# Designing a nanobody against a ribosomal L7/L12 domain protein

The target is the ribosomal protein L7/L12 C-terminal domain-containing protein from Electrothrix.

Target sequence: MEYRLISQGRLFTGAKEKDCIVMIQRITKLSEEQVRKTLLNGRPRKLFSSDDKAKVEKFSQAYRKAGLDVRIEKGKKE

Starting nanobody, numbered sequentially along the chain: QVQLVESGGGLVQAEGSLRLSCLVSGDIDPLYEMGWYRQAPGKQREFVARINFLDYTDYADSVRGRFTISKDNSKKTLYLQMGSLQPEDTAVYYCRLDSYDPYWGQGTQVTVSS

Predicted starting complex, target first:
């Protein structure tokens, strides 16, 4: 069973944007411009997929701690 | 638009090796995931290997230890090094890119003779 970590394209309410972007850059190795264009544009996107649910949950916790609104979805058969 | 062009398929003897390449053209999502899938005649397409923008890799159990996925960002190329090949590895191998939308290559035939 494939699990997918999906960004919702937004930060949680109340998060300080500048601090969140720095933390997201540490996880993703993206520039601030890339973070804004790809993760703060209001559009869902896949960040990670694995058949190991615990690994996906670990990344989910890291992104949520950084202030990024993420959800875990079960993958479907191709 | 993104295009994927596979190469490196062919006929090889059992226990042999083959290296597949996938040249990626176009503007790709910096949060990409790339992979290899394969489809044998009469079977569903199956996952082989994937690698993401942070170089995390994952393999199907049937190929773990025999196949290695890698990429060269400067050449915009995805690779699959296939070792210890067996007749059951015979399939069309497809490159896939998960970017903003999923993209598939045309496929390259790998045939392993006994």
């Amino acid at each position: 069973m494939e699990y997918r970590l999906i960004s919702q394209g937004r930060l949680f309410t109340g998060a300080k944007e500048k601090d969140c972007i720095v933390m997201i850059q540490r996880i993703t190795k993206l520039s601030e411009e890339q973070v804004r264009k790809t993760l703060l544009n209001g559009r869902p996107r896949k960040l990670f997929s694995s058949d190991d649910k615990a690994k996906v949950e670990k990344f989910s916790q890291a992104y949520r701690k950084a202030g990024l609104d993420v959800r875990i979805e079960k993958g479907k058969k191709e | 638009q993104v295009q994927l062009v596979e190469s490196g398929g062919g006929l090889v003897q059992a226990e042999g090796s083959l290296r597949l390449s996938c040249l990626v053209s176009g503007d790709i999502d910096p949060l990409y995931e790339m992979g290899w899938y394969r489809q044998a005649p009469g079977k569903q397409r199956e996952f082989v290997a994937r690698i993401n923008f942070l170089d995390y890799t994952d393999y199907a159990d049937s190929v773990r230890g025999r196949f290695t996925i890698s990429k060269d960002n400067s050449k915009k190329t995805l690779y699959l090094q296939m070792g210890s090949l067996q007749p059951e590895d015979t399939a069309v191998y497809y490159c896939r890119l998960d970017s903003y939308d999923p993209y598939w290559g045309q496929g390259t035939q790998v045939t392993v003779s006994s």

The structures and binding outcomes here are all computed predictions, with no affinity measurements behind them.

## CDR2 and the flanking loops

The first candidate changes the binder's leucine 31 to phenylalanine, tyrosine 56 to phenylalanine and arginine 96 to histidine. Provided these replacements are present, its hold on the target is predicted to loosen. Originally, Leu31 rests on target Leu30, Leu39 and Arg45, Tyr56 meets target Phe48 and Phe59, and Arg96 forms a salt bridge with target Glu78. The variant has no reliable docked position, and no single replacement can be blamed.

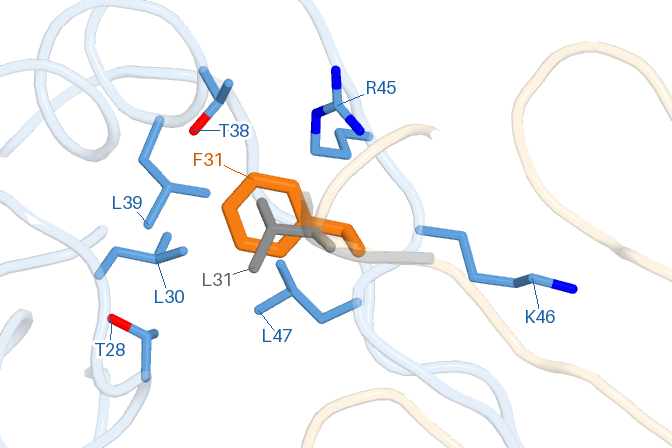
Leucine 31 to phenylalanine near target Leu30, Leu39 and Arg45, with the old side chain gray, the new one orange and target residues blue. Each close-up shows one of several predicted models, with close polar atoms joined by dashes; the text counts only contacts that most of the models share.

The next candidate changes arginine 50 to serine in CDR2. All told, this variant is predicted to bind more weakly. Arg50 pairs with target Glu2, whereas the serine variant cannot be placed with confidence. Losing that charge pair is a plausible cause.

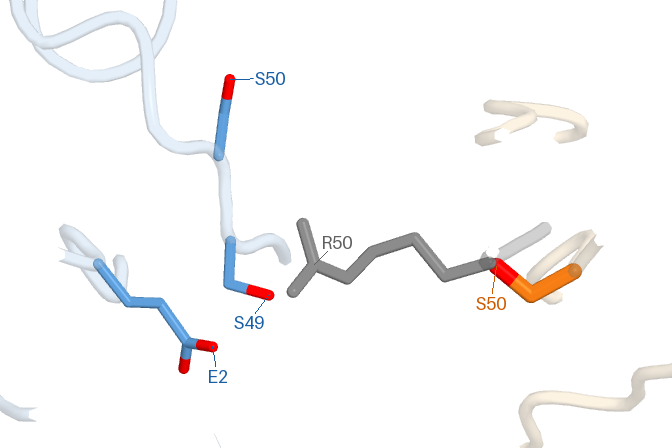
Arginine 50 to serine, with target Glu2, Ser49 and Ser50.

For predicted binding, leucine 54 to phenylalanine, also in CDR2, is very harmful. Leu54 lies against target Thr28 and Lys29. With the ring in its place, no dependable complex emerges, perhaps because it is too bulky here.

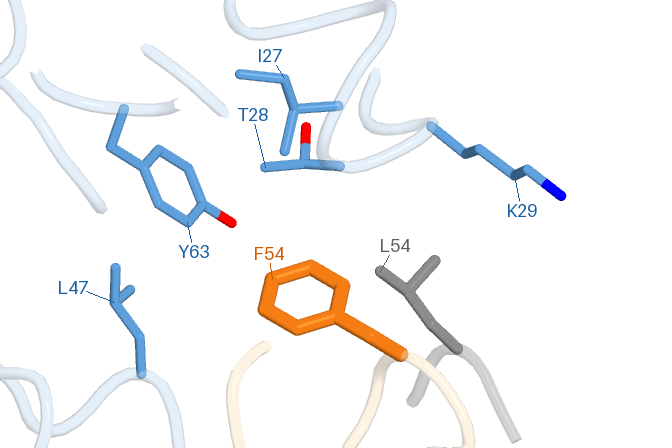
Leucine 54 to phenylalanine, with target Thr28, Lys29 and Leu47.

Introduced into the current lead, still the starting design, leucine 54 to isoleucine produces a predicted gain in binding. Ile54 keeps target Thr28 but exchanges Lys29 for Phe59. Binder Leu31 trades target Leu30 for Thr38, and binder Asp58 no longer sits close to the like charge of target Asp51. Isoleucine is leucine's size but branches nearer the backbone, so shape probably makes the difference. This candidate becomes the current lead.

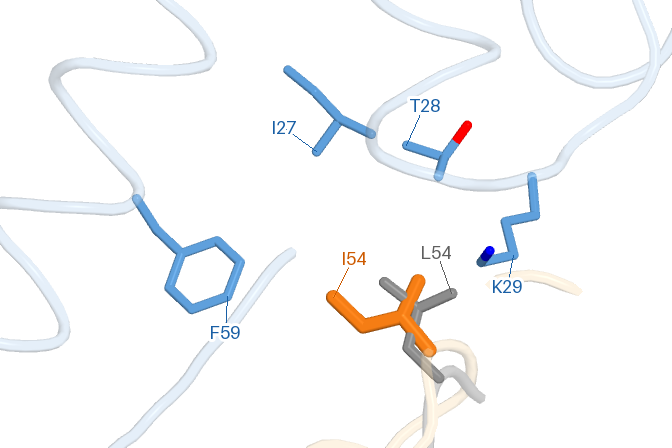
Leucine 54 to isoleucine, with target Thr28, Lys29 and Phe59.

Provided asparagine 52 to aspartate is present in CDR2, the binder's hold is expected to loosen sharply. Asn52 only grazes target Leu47 and Phe48, and the aspartate variant finds no convincing placement. A charge beside these nonpolar residues may be costly to strip of water.

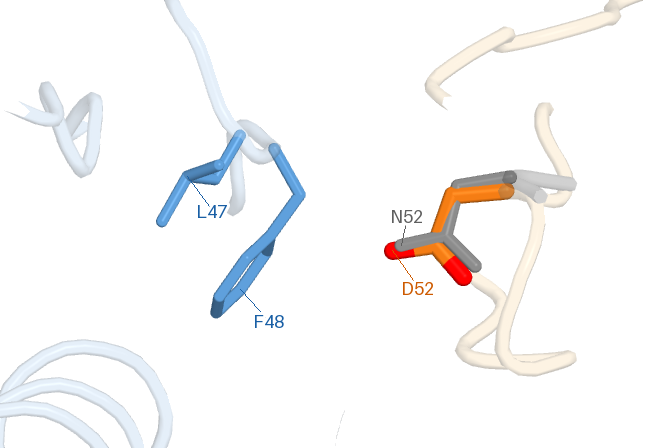
Asparagine 52 to aspartate, with target Leu47 and Phe48.

## The margins of the interface

A combined candidate changes aspartate 58 to serine in CDR2, with serine 99 to glycine and aspartate 101 to glycine in CDR3. All told, it is predicted to bind more strongly. Asp58 skims target Ser50, Asp51 and Lys55, while none of the new residues makes a lasting contact. Binder Pro30 gains target Gln34 and binder Phe53 gains target Leu47, though binder Asp98 and Tyr100 let go of target Lys46 and Arg45, respectively. The benefit may be indirect, through less negative charge or a more flexible CDR3. All three replacements are carried forward, their separate effects unknown.

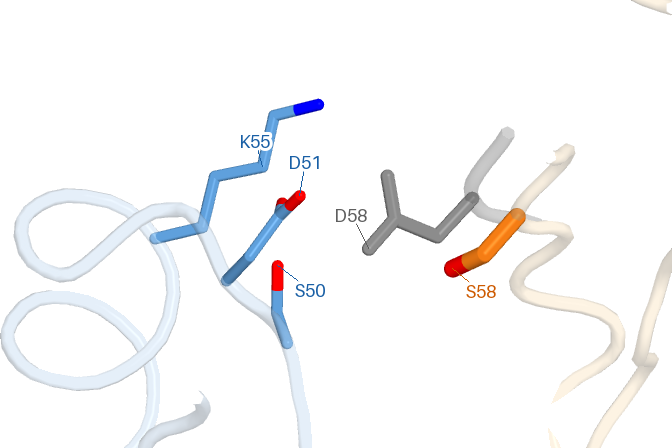
Aspartate 58 to serine, with target Ser50, Asp51 and Lys55.

For predicted binding, methionine 34 to leucine in CDR1 is inconsequential. Neither residue stays in touch with the target. Binder Tyr56 moves its hydrogen bond from target Lys55 to Ser50, apparently at little cost. The current lead keeps methionine.

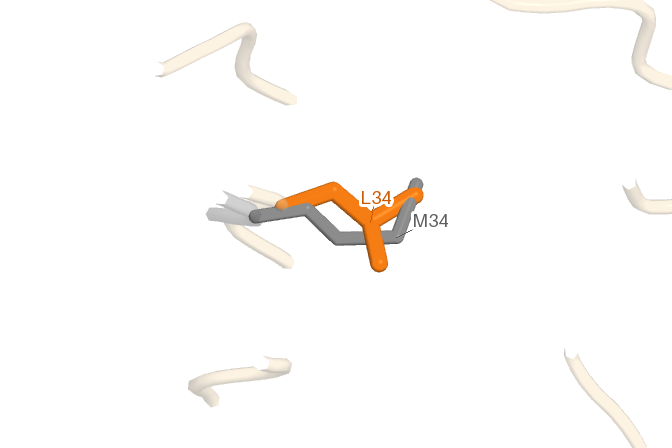
Methionine 34 to leucine, with no target residue near enough to draw.

Introduced into the current lead, arginine 50 to isoleucine produces a large predicted loss. The salt bridge with target Glu2 disappears, and Ile50 finds no steady partner. Binder Tyr56 makes the same switch that was harmless with the previous candidate. Since serine also fares poorly here, the missing positive charge is the likelier explanation.

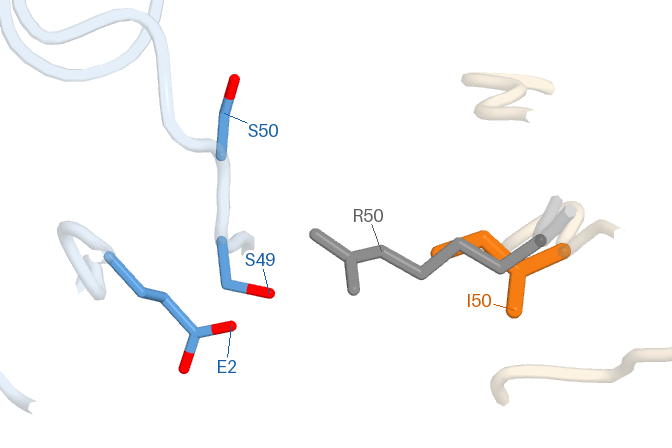
Arginine 50 to isoleucine, with target Glu2, Ser49 and Ser50.

## The target strand and the helices beside it

Provided asparagine 52 to phenylalanine is present, the binder's hold is predicted to tighten. Where asparagine only brushes the target's strand, Phe52 settles on its Phe48 and Ser49. The binder shifts: its Asp29 leaves target Arg45 for a hydrogen bond with Gln34 and a salt bridge with Lys37. Binder Pro30 reaches target Leu30, while binder Leu31 loses target Thr38 and Arg45. Together with the aspartate result, this suggests that the site prefers a nonpolar ring. The candidate becomes the current lead.

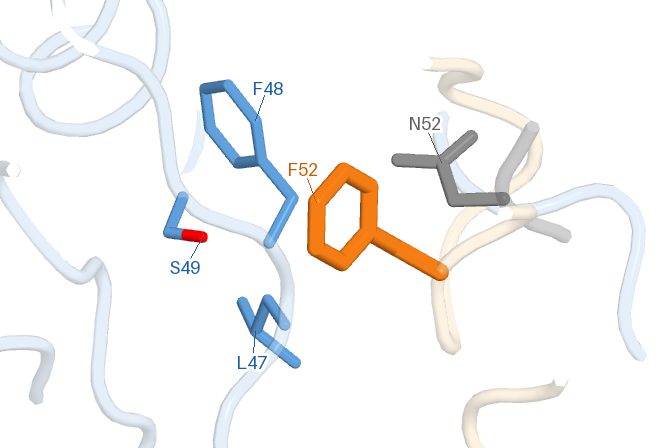
Asparagine 52 to phenylalanine, with target Leu47, Phe48 and Ser49.

The following candidate changes tyrosine 32 to glycine in CDR1. All told, it is predicted to bind more strongly. Tyr32 leans on target Arg45, which glycine scarcely reaches, but binder Asp29 now nestles against target Gln34. Removing the ring may let the loop seat better, though the contacts do not establish this. Gly32 is carried forward.

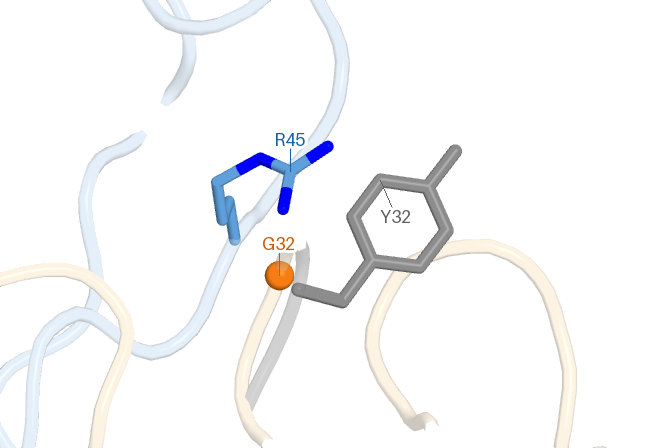
Tyrosine 32 to glycine, with target Arg45.

For predicted binding, phenylalanine 52 to tryptophan is very harmful. Trp52 retains target Phe48 and Ser49 and adds Lys46. Binder Ile54 also gains target Tyr63, while binder Asp29 loses its packing against target Gln34. These changes hardly explain so large a drop, although the bigger ring may strain the fit.

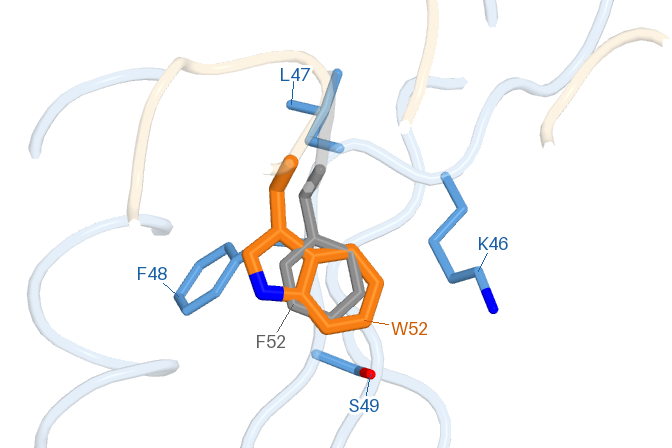
Phenylalanine 52 to tryptophan, with target Lys46, Phe48 and Ser49.

Introduced into the current lead, isoleucine 54 to leucine produces a predicted loss. By now, Ile54 makes a backbone-to-backbone hydrogen bond with target Leu47 and packs against Leu47, Phe48 and Phe59. Leucine preserves most of this but touches Tyr63 instead of Phe59, and binder Asp29 loses its salt bridge with target Lys37. Again, isoleucine's branching seems the better match.

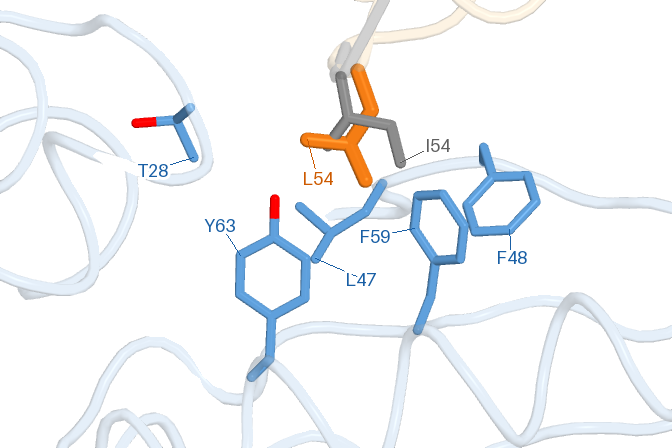
Isoleucine 54 to leucine, with target Leu47, Phe48, Phe59 and Tyr63.

Another candidate restores three starting residues: phenylalanine 52 to asparagine, isoleucine 54 to leucine and glycine 99 to serine. Provided all are present, the hold is predicted to loosen greatly. Asn52 has only a glancing touch on the strand, Leu54 lacks the backbone bond to target Leu47, and Ser99 loses glycine's faint contact with target Arg45. The binder shifts, returning its Asp29 from target Gln34 and Lys37 to Arg45. The loss agrees with the single replacements at 52 and 54, but the part played by Ser99 is unknown.

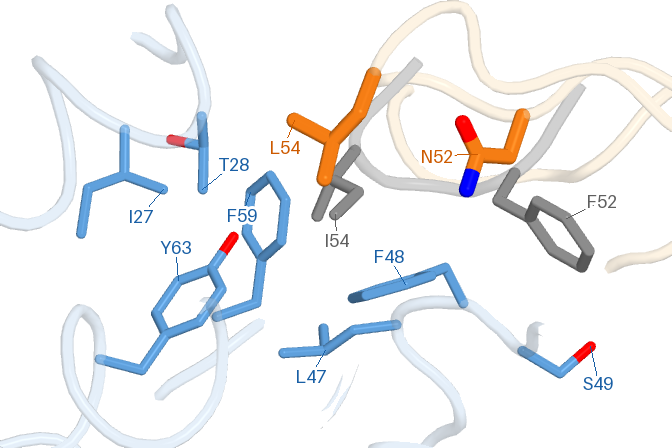
Isoleucine 54 to leucine and phenylalanine 52 to asparagine, with target Leu47, Phe48 and Phe59.

The next candidate combines proline 30 to tryptophan in CDR1, phenylalanine 52 to glutamine and isoleucine 54 to phenylalanine. All told, it is predicted to bind far more weakly. Pro30 fits against target Leu30, Gln34 and Thr38, whereas Trp30 has no stable contact. Gln52 keeps target Phe48 and hydrogen-bonds to Ser49. Phe54 meets target Ile27 and Phe59 but gives up the backbone bond to Leu47. As the binder moves, its Asp29 loses its hydrogen bonds to target Gln34 and Lys37. New contacts, including binder Asp98 with target Lys46, apparently cannot compensate, and no replacement can be singled out.

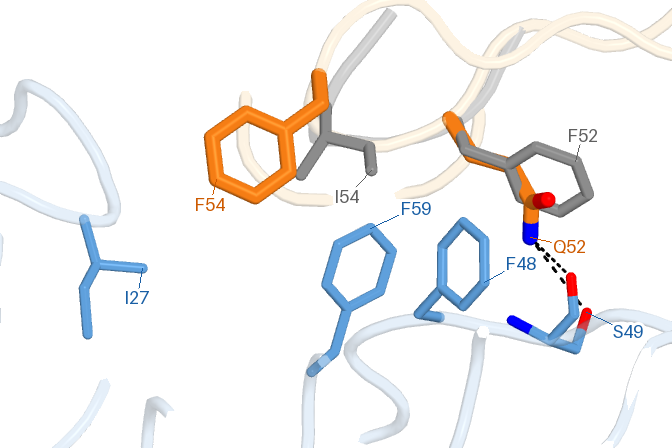
Isoleucine 54 to phenylalanine and phenylalanine 52 to glutamine, with the old binder overlaid on the new pose beside target Ile27, Phe48, Ser49 and Phe59.

## Around target Phe48 and Arg45

For predicted binding, tyrosine 56 to leucine in CDR2 is beneficial. Tyr56 packs against target Phe48 and Lys55 and hydrogen-bonds to the lysine. Leu56 instead contacts both Phe48 and Phe59, and binder Ile54 extends to target Tyr63. A better-fitting hydrophobic cluster seems to outweigh the lost hydrogen bond. This candidate becomes the current lead.

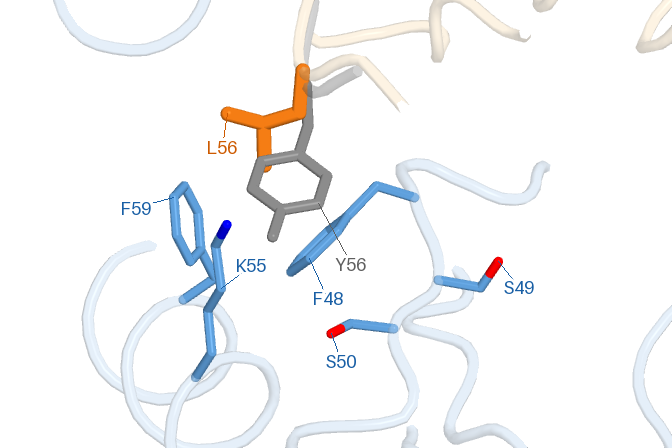
Tyrosine 56 to leucine, with target Phe48, Lys55 and Phe59.

Introduced together into the current lead, phenylalanine 53 to tyrosine, leucine 56 to valine and glycine 99 to leucine produce a large predicted loss. Tyr53 keeps phenylalanine's packing against target Leu30, Thr38, Leu39, Arg45 and Leu47 and its backbone bond to Leu47, adding a hydrogen bond to Thr38. The shorter Val56 loses target Phe59, and Leu99, like glycine, only grazes target Arg45. Binder Asp29 releases target Lys37, and binder Tyr100 moves from target Arg45 to Arg43. Poorer packing at 56 may contribute, but the effects cannot be separated.

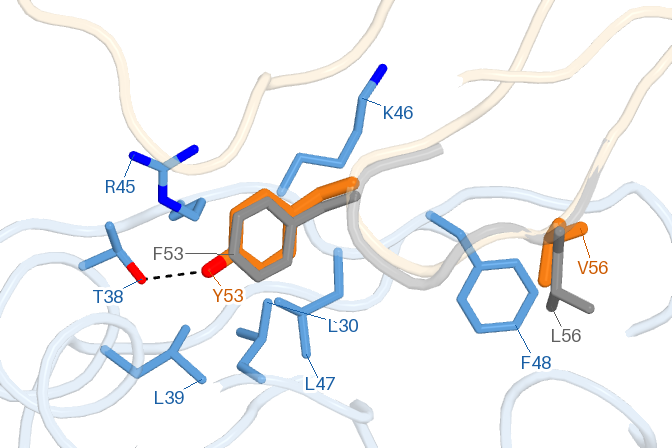
Phenylalanine 53 to tyrosine and leucine 56 to valine, with target Thr38, Leu47 and Phe48.

Provided tyrosine 100 to glutamate is present in CDR3, the binder's hold is predicted to loosen markedly. Tyr100 rests against target Arg45. Glutamate could in principle pair with that arginine, yet it makes no lasting contact. The ring's broad surface appears more useful here than an opposite charge.

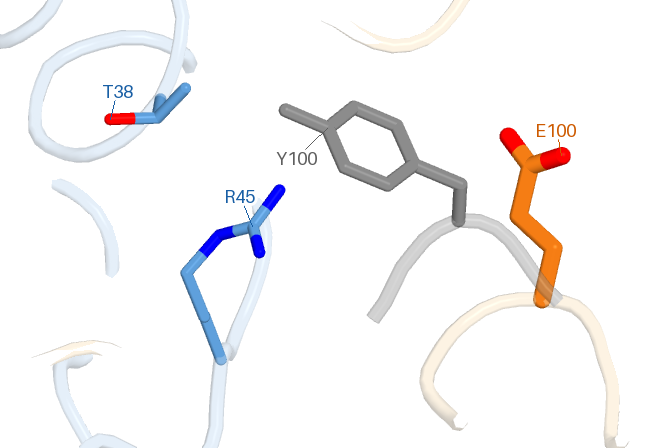
Tyrosine 100 to glutamate, with target Thr38 and Arg45.

## What the target wants from a binder

The best design is the lead formed by tyrosine 56 to leucine. It carries Gly32, Phe52, Ile54, Leu56, Ser58, Gly99 and Gly101, has a confidently modelled interface, and is predicted to bind far better than the start.

Final sequence: QVQLVESGGGLVQAEGSLRLSCLVSGDIDPLGEMGWYRQAPGKQREFVARIFFIDLTSYADSVRGRFTISKDNSKKTLYLQMGSLQPEDTAVYYCRLDGYGPYWGQGTQVTVSS

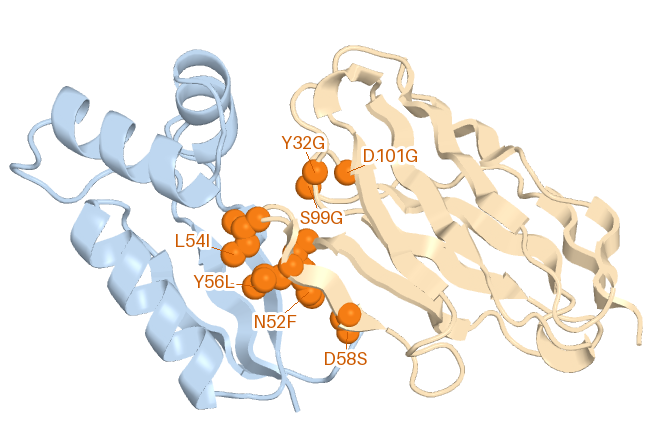
The whole final complex, with the target pale blue, the binder pale orange and side chains that differ from the start as orange spheres.

The predictions favor a hydrophobic CDR2 laid along the target's strand from Arg45 to Ser49. Binder Phe53 and Ile54 both make backbone hydrogen bonds with target Leu47, and Phe53 also packs against Leu30, Thr38, Leu39 and Arg45. Around target Phe48, the preferred side chains are phenylalanine at 52, isoleucine at 54 and leucine at 56, with the latter two reaching target Phe59.

Around this core, binder Asp29 engages target Gln34 and Lys37, binder Pro30 packs beside it, and binder Glu33 pairs with target Lys46. The predictions favor glycine over tyrosine at 32 and tyrosine over glutamate at 100. They also support keeping arginine at 50, although its salt bridge with target Glu2 is not among the final contacts.

They argue against aspartate or tryptophan at 52, leucine or phenylalanine at 54, and changes that pull binder Asp29 away from target Lys37. On this surface, matching shape appears to matter more than adding bulk or hydrogen bonds.